# Designing a minibinder for a plant GH16 domain

The binder covers a patch of strands and adjoining loops where aromatic and aliphatic side chains mix with histidine and arginine. This surface belongs to the GH16 domain of probable xyloglucan endotransglucosylase/hydrolase protein 8 from Arabidopsis thaliana.

Target sequence: ATPTQSFEDNFNIMWSENHFTTSDDGEIWNLSLDNDTGCGFQTKHMYRFGWFSMKLKLVGGDSAGVVTAYYMCSENGAGPERDEIDFEFLGNRTGQPYIIQTNVYKNGTGNREMRHSLWFDPTKDYHTYSILWNNHQLVFFVDRVPIRVYKNSDKVPNNDFFPNQKPMYLFSSIWNADDWATRGGLEKTDWKKAPFVSSY

Starting binder, 85 residues: MEEMSEEELEEFLELFDEFVEEAAEAKKNGADKEDYVKIFLKKLKKPNVDLKDALMSFKNLAQQYPDVYDEEVEEAAKEVWKALQ

Predicted structure:
Amino acid sequence: ATPTQSFEDNFNIMWSENHFTTSDDGEIWNLSLDNDTGCGFQTKHMYRFGWFSMKLKLVGGDSAGVVTAYYMCSENGAGPERDEIDFEFLGNRTGQPYIIQTNVYKNGTGNREMRHSLWFDPTKDYHTYSILWNNHQLVFFVDRVPIRVYKNSDKVPNNDFFPNQKPMYLFSSIWNADDWATRGGLEKTDWKKAPFVSSY
Amino acid sequence: MEEMSEEELEEFLELFDEFVEEAAEAKKNGADKEDYVKIFLKKLKKPNVDLKDALMSFKNLAQQYPDVYDEEVEEAAKEVWKALQ
């Protein structure tokens, strides 16, 4: 399947175009991961501040080790001076909760991970995940529920901890992170369950 | 579905800040689970606020306040959640 006109107006596929597919009516986008490769896309334009939302139905079944990401980054990669704002959806084994990991990078420095358990089954239906980003704060939402606030401090003249200088692209991807994602890397990806699919 | 305005968000976050302050003060005064249930219910009973959403928000936001959000506050949150079902 090829990207819709709306997708091509706003996004570039970053890698593995054959792992990006659309429904017949163009209303659903799928990113898939198998033992060969994952897939990702990014916006064509950069933004500084805004309220950004993504509807997402997460990978069903046994998905341990698999990460779907929704994030903003001031560079196309993990550069040493990047700013970055992350949602990472950590795959699970049956019976375990789905975990969201959020993080914030300023000028290449992260280590601000927080983990949040979801109170619903994110594989059964679509839910909206949002980032509000302005000069005062970052707010992470699940649907309309704020789950994390990261504030800029007015009391520190040179606040090296808040990303407010660099515009960012918006990204989403699916990839294998079985060295850390599920139970700290103790639960490895079961490739017999591939392809792993996140739907938009 | 209508998105929350920035003004509505700020009002909600002020409500959360008040919750943290009241819970911290109650903790200093020897509060038990039932005291925290009352604080939750007081803050969550605002017009135009879905109580289940607000409770989940408070629970997640409170991760940044481990000195305040302890086991008794967590048990109170569970009791409130069960009552909302």

Structures and binding effects alike are computed, not measured, and may be mistaken. Each mutant is built on, and compared with, the template, the best design so far. Residues numbered above 100 are the target's; lower ones are the binder's unless stated.

## Helix 3 across Met114 and Trp119

The first mutant is L13I + M56E + Q63E + W81L. Leu13 in helix 1 rests on Val149. In helix 3, Met56 covers Trp119, while Gln63 touches Met114 and hydrogen-bonds to His116 and the Arg115 backbone. Trp81 has no lasting target contact. For predicted binding, the combination is highly detrimental. Glu63 only grazes its neighbours, and Asn60 loses a hydrogen bond to His116. Placing carboxylates against tryptophan and methionine is probably costly.

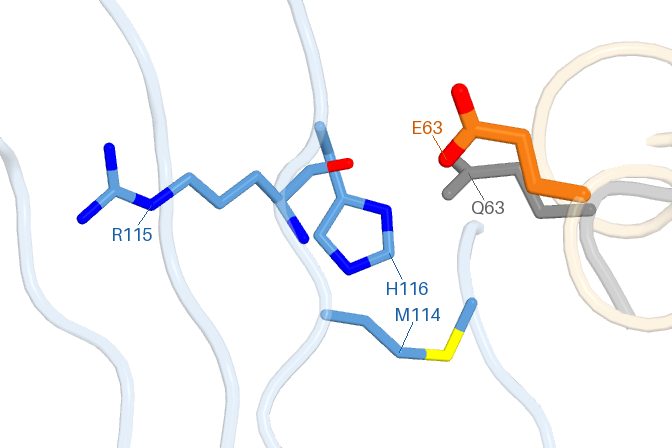
Q63E, with the old side chain gray, the new one orange, and target Met114, Arg115 and His116 blue. Here and below, any dashes link polar atoms that lie close in one sampled model; some don't hold up in repeat predictions, and the text doesn't count them.

S5Y + E6V + L13Y + M56F revisits Leu13 and Met56 and replaces Ser5 and Glu6, which respectively brush and lean on target Trp51. As a result, much predicted affinity is lost. Tyr5 and Phe56 each reach more residues, but Glu10 gives up its hydrogen bond to Gln137 and Gln63 leaves Met114. The rings may gain contacts at the expense of overall fit.

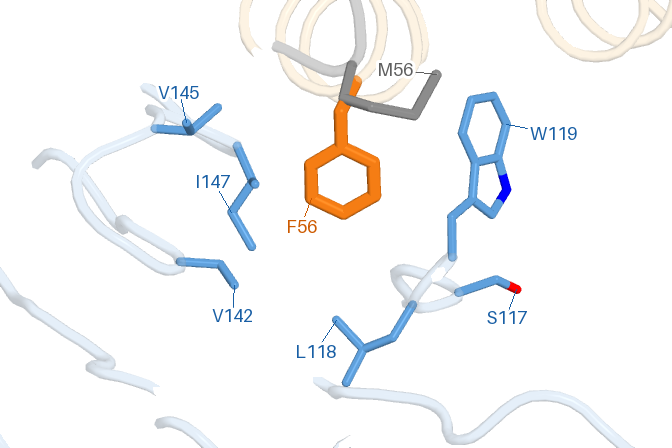
M56F among target Leu118, Trp119, Val142 and Ile147.

## Around Pro146

L9I + D53L + M56F + Q63L changes Leu9, which lies on Phe141 and Pro146, and Asp53, on Val145, along with Met56 and Gln63. Should these substitutions be made, recognition is expected to deteriorate sharply. No reliable bound arrangement emerges, so contacts cannot explain why.

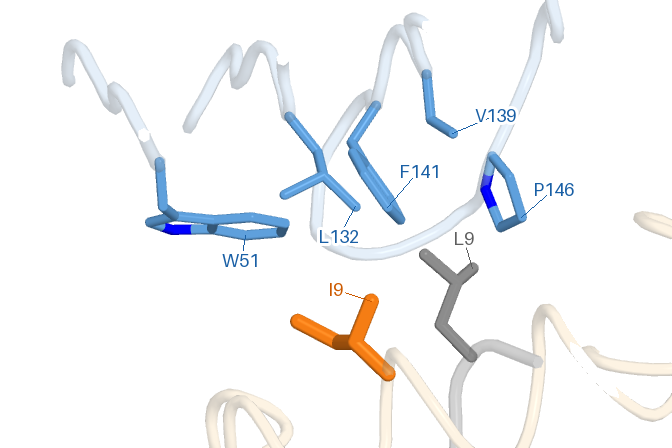
L9I near target Val139, Phe141 and Pro146.

D53E + M56K + S57L + Q64D alters the partners of Val145 and Trp119 and two hydrogen bonds to the target backbone, from Ser57 to Pro146 and Gln64 to Val149. Predicted binding goes far down. The complex is uncertain, although leucine may be too large for the serine's place.

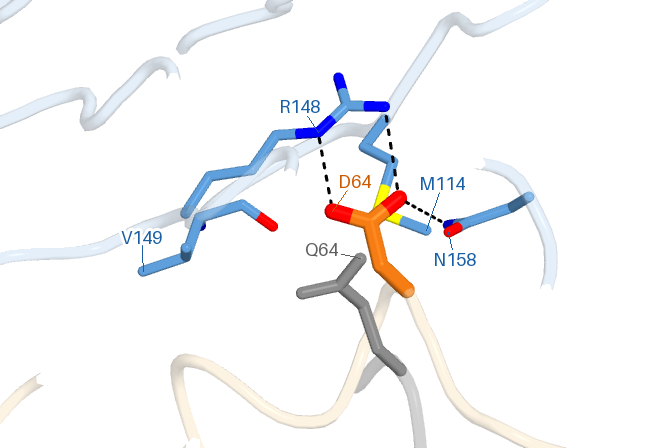
Q64D beside target Met114, Arg148 and Val149.

S5T + S57G + Q63M enlarges the serine near target Trp51 and removes the hydrogen-bonding groups of Ser57 and Gln63. For modelled binding, this is roughly neutral, and the template stands. Gly57 scarcely reaches Pro146, Met63 lies against Met114, and Glu8 gains a salt bridge to Arg144. Gains and losses may cancel.

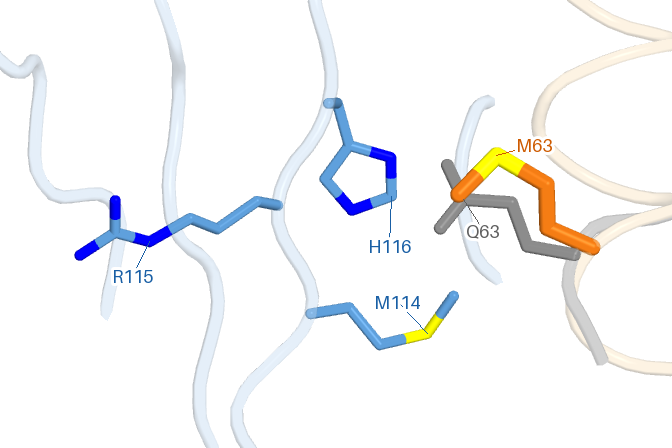
Q63M facing target Met114, Arg115 and His116.

E2N + V49M + Q63M pairs the same Gln63 substitution with changes to two loop residues: Glu2, which grazes Arg144, and Val49, which lacks a steady partner. As a result, predicted affinity is gained, and this becomes the template. Met63 sits on Met114, Met49 brushes Arg144 and Pro146, and Leu61 extends onto Pro146. Nonpolar packing with Ser57 retained may explain it, though no substitution is isolated.

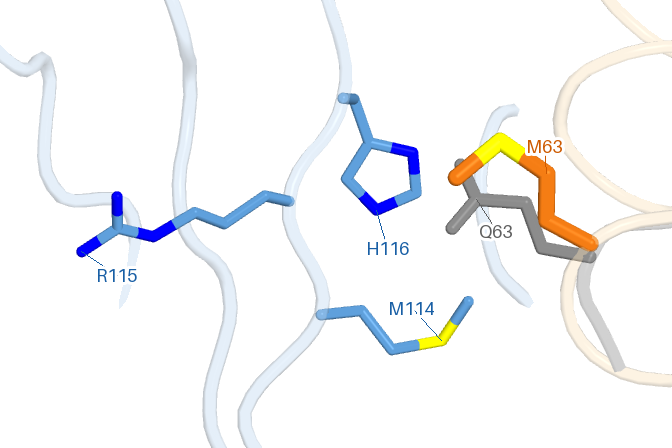
Q63M alongside target Met114, Arg115 and His116.

N2D + L13I + S57L + N60R changes the residues by Arg144, Val149 and Pro146, plus Asn60, which bonds to His116 and touches Ile147. With these made, modelled recognition deteriorates greatly. There is no trustworthy structure to inspect, but crowding at positions 57 and 60 is plausible.

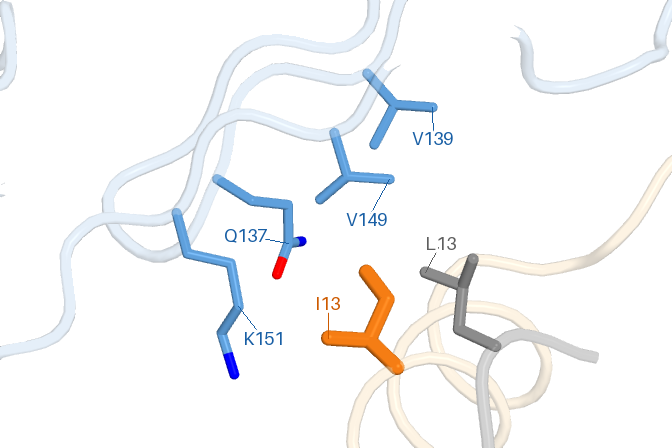
L13I near target Gln137, Val139 and Val149.

## The binder's loops and Arg144

In M1H + E3L + A23V + Q64A, only Gln64 starts with firm contacts, to Met114 and Val149; Glu3 skims Arg144. Predicted binding stays about where it was, and the template is unchanged. Ala64 loses the backbone hydrogen bond, while Asn2 engages Arg144 and Met4 meets Phe141, perhaps compensating.

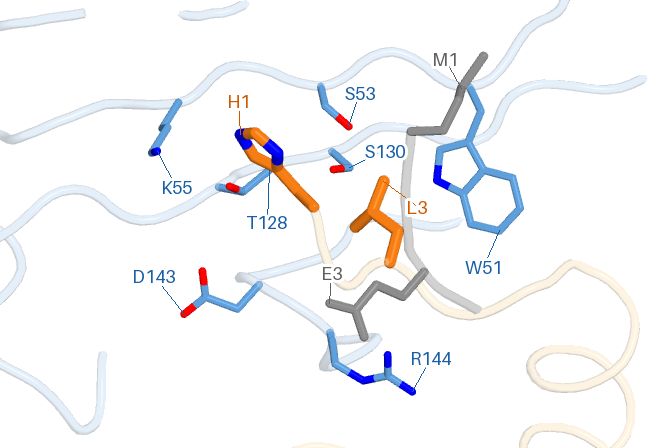
E3L and M1H with target Trp51, Lys55, Thr128 and Arg144.

M49E + S57M + M63Y replaces the light touch of Met49 on Arg144 and Pro146, the Ser57 hydrogen bond, and the methionine on Met114. The set is strongly detrimental to computed binding. No dependable complex results, though the loss fits the suspicion that position 57 has little room.

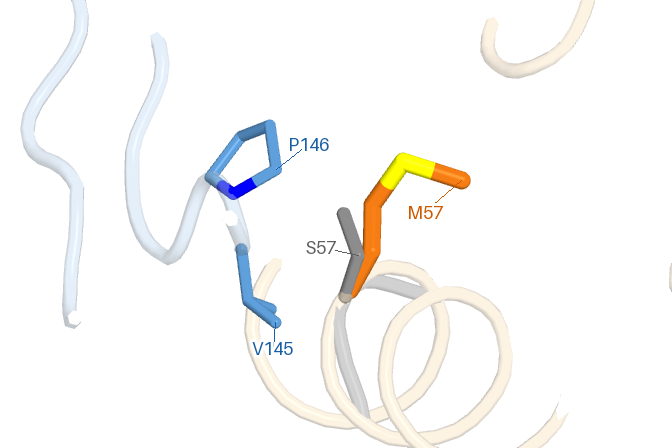
S57M beside target Val145 and Pro146.

E3L + S5T + V20L + P47A changes Glu3 and Ser5, in glancing contact with target Arg144 and Trp51, and two residues outside the interface. A little predicted affinity is gained, making this the template. Leu3 settles against Asp143 and Arg144, with a backbone hydrogen bond to the latter. Removing a negative charge beside Asp143 may help.

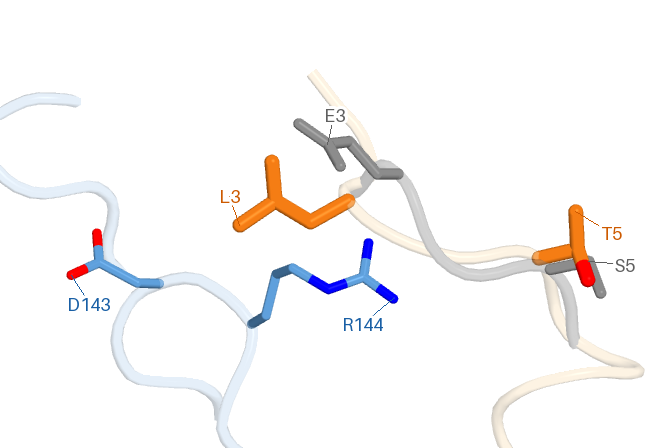
E3L and S5T with target Asp143 and Arg144.

## The patch at target Trp51 and Phe141

E6Y + L51K + Q64A replaces Glu6 on target Trp51, binder Leu51, which has no steady target contact, and Gln64 on Met114 and Val149. Should these be made, recognition is predicted to improve slightly, and all three enter the template. Tyr6 spans target Trp51 and Leu132, Leu9 reaches Val139, and Ala64 still touches Met114. Broader hydrophobic coverage may outweigh the lost hydrogen bonds to Val149 and Gln137.

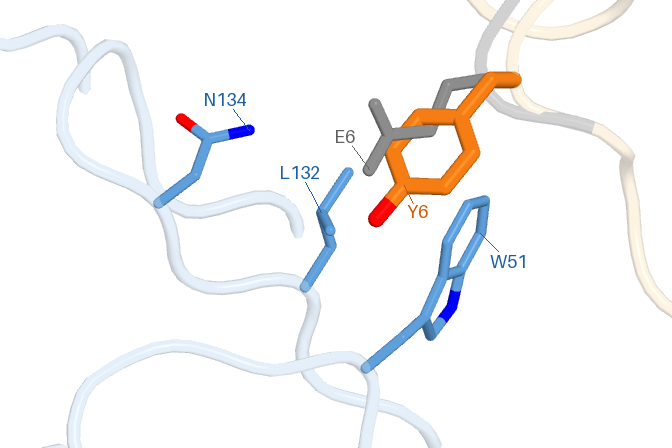
E6Y with target Trp51, Leu132 and Asn134.

M4F + S57G + M63E changes Met4, which bridges Phe141 and Pro146, along with Ser57 on Pro146 and Met63 on Met114. What happens to predicted binding is that it goes down. Phe4 keeps only Pro146, Gly57 and Glu63 make faint contacts, and the Glu8 salt bridge disappears. Several anchors seem to loosen together.

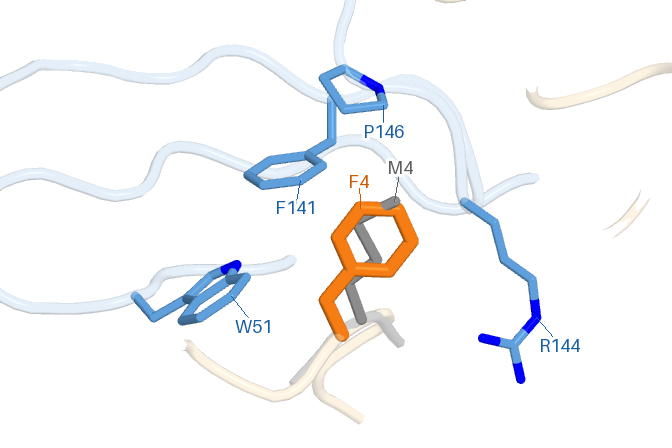
M4F near target Trp51, Phe141, Arg144 and Pro146.

## The end of helix 3

M4F + I39L + N60R + M63E changes the same two methionines, the noncontacting Ile39 in helix 2, and Asn60, the partner of His116. As a result, a great deal of predicted affinity is lost. The binder shifts: Arg60 reaches Trp119, Val145 and the Ser117 backbone, Glu63 disengages, and polar links to Arg144 break. Arginine may be too long to preserve the original seating.

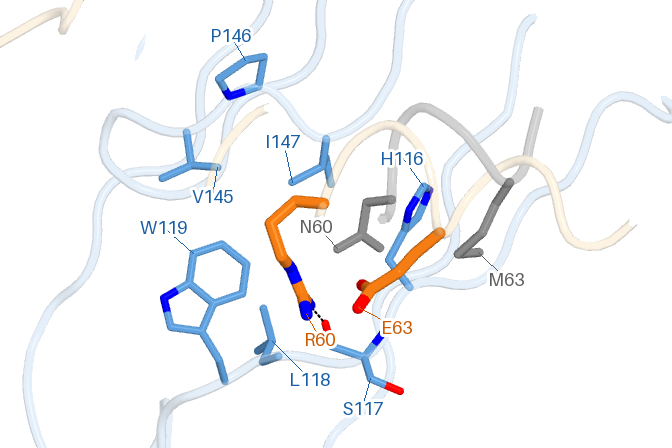
N60R and M63E with target His116, Ser117, Trp119 and Val145.

M1L + M56F + M63L + A64I exchanges nonpolar residues: Met1 on Asp143, Met56 on Trp119, and Met63 and Ala64 on Met114. With these made, recognition is expected to deteriorate badly. Phe56 adds Val145 and Ile64 adds Arg148, but Leu63 loses contact, Met4 leaves Phe141 and Pro146, and Tyr6 leaves target Trp51. Bulk on helix 3 may disturb the N-terminal packing.

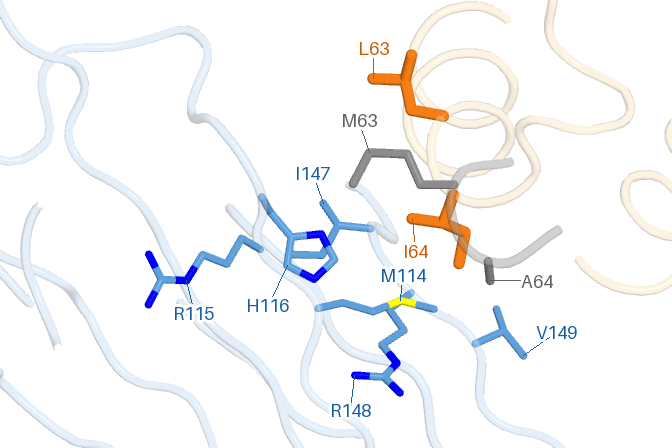
A64I and M63L near target Met114, His116 and Arg148.

T5I + M56F + A64I again changes the residues on Trp119 and Met114, now keeping Met63 and replacing Thr5, which brushes target Trp51. Computed binding goes steeply down. Phe56 and Ile64 make the same extra contacts, the binder moves, and its backbone hydrogen bonds to Arg144 vanish. Suspicion falls on the shared pair, though their effects are not separated.

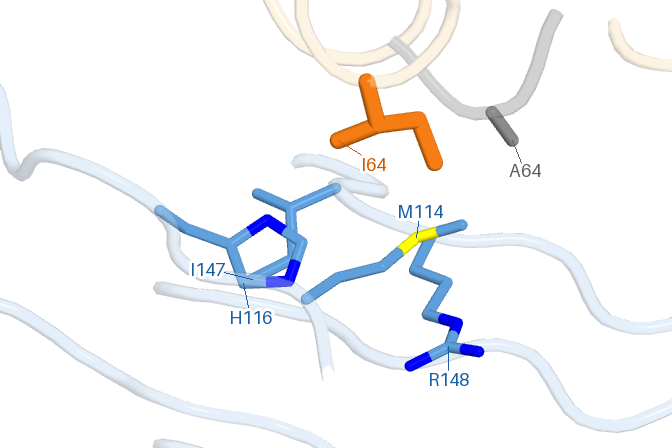
A64I among target Met114, His116, Ile147 and Arg148.

## The whole interface

The best design carries E2N + E3L + S5T + E6Y + V20L + P47A + V49M + L51K + Q63M + Q64A and is predicted to bind far better than the start.

Final sequence: MNLMTYEELEEFLELFDEFLEEAAEAKKNGADKEDYVKIFLKKLKKANMDKKDALMSFKNLAMAYPDVYDEEVEEAAKEVWKALQ

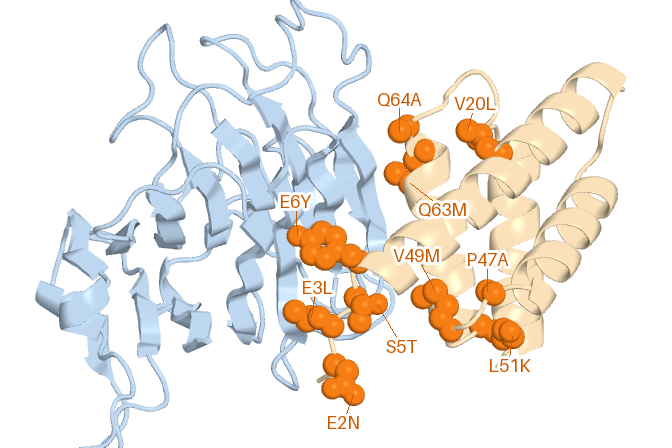
The final complex, with the target pale blue, the binder pale orange, and side chains that differ from the start as orange spheres.

The predictions favor an N-terminal segment that holds Arg144 through the backbone at positions 2 and 3 and a salt bridge from Glu8. Nearby, they favor hydrophobic coverage: Met4, Leu9 and Phe12 over the Phe141 and Pro146 patch, Tyr6 on target Trp51 and Leu132, and Leu13 on Val149.

On helix 3, they favor flexible methionines at 56 and 63 against Trp119 and Met114, with compact hydrogen-bonding Ser57 and Asn60 and hydrophobic Leu61 between them. Alanine suffices at 64. They disfavor charge or phenylalanine at 56, large residues at 57, arginine at 60, glutamate or leucine at 63, isoleucine at 64 and phenylalanine at 4, though each was tested only alongside other substitutions.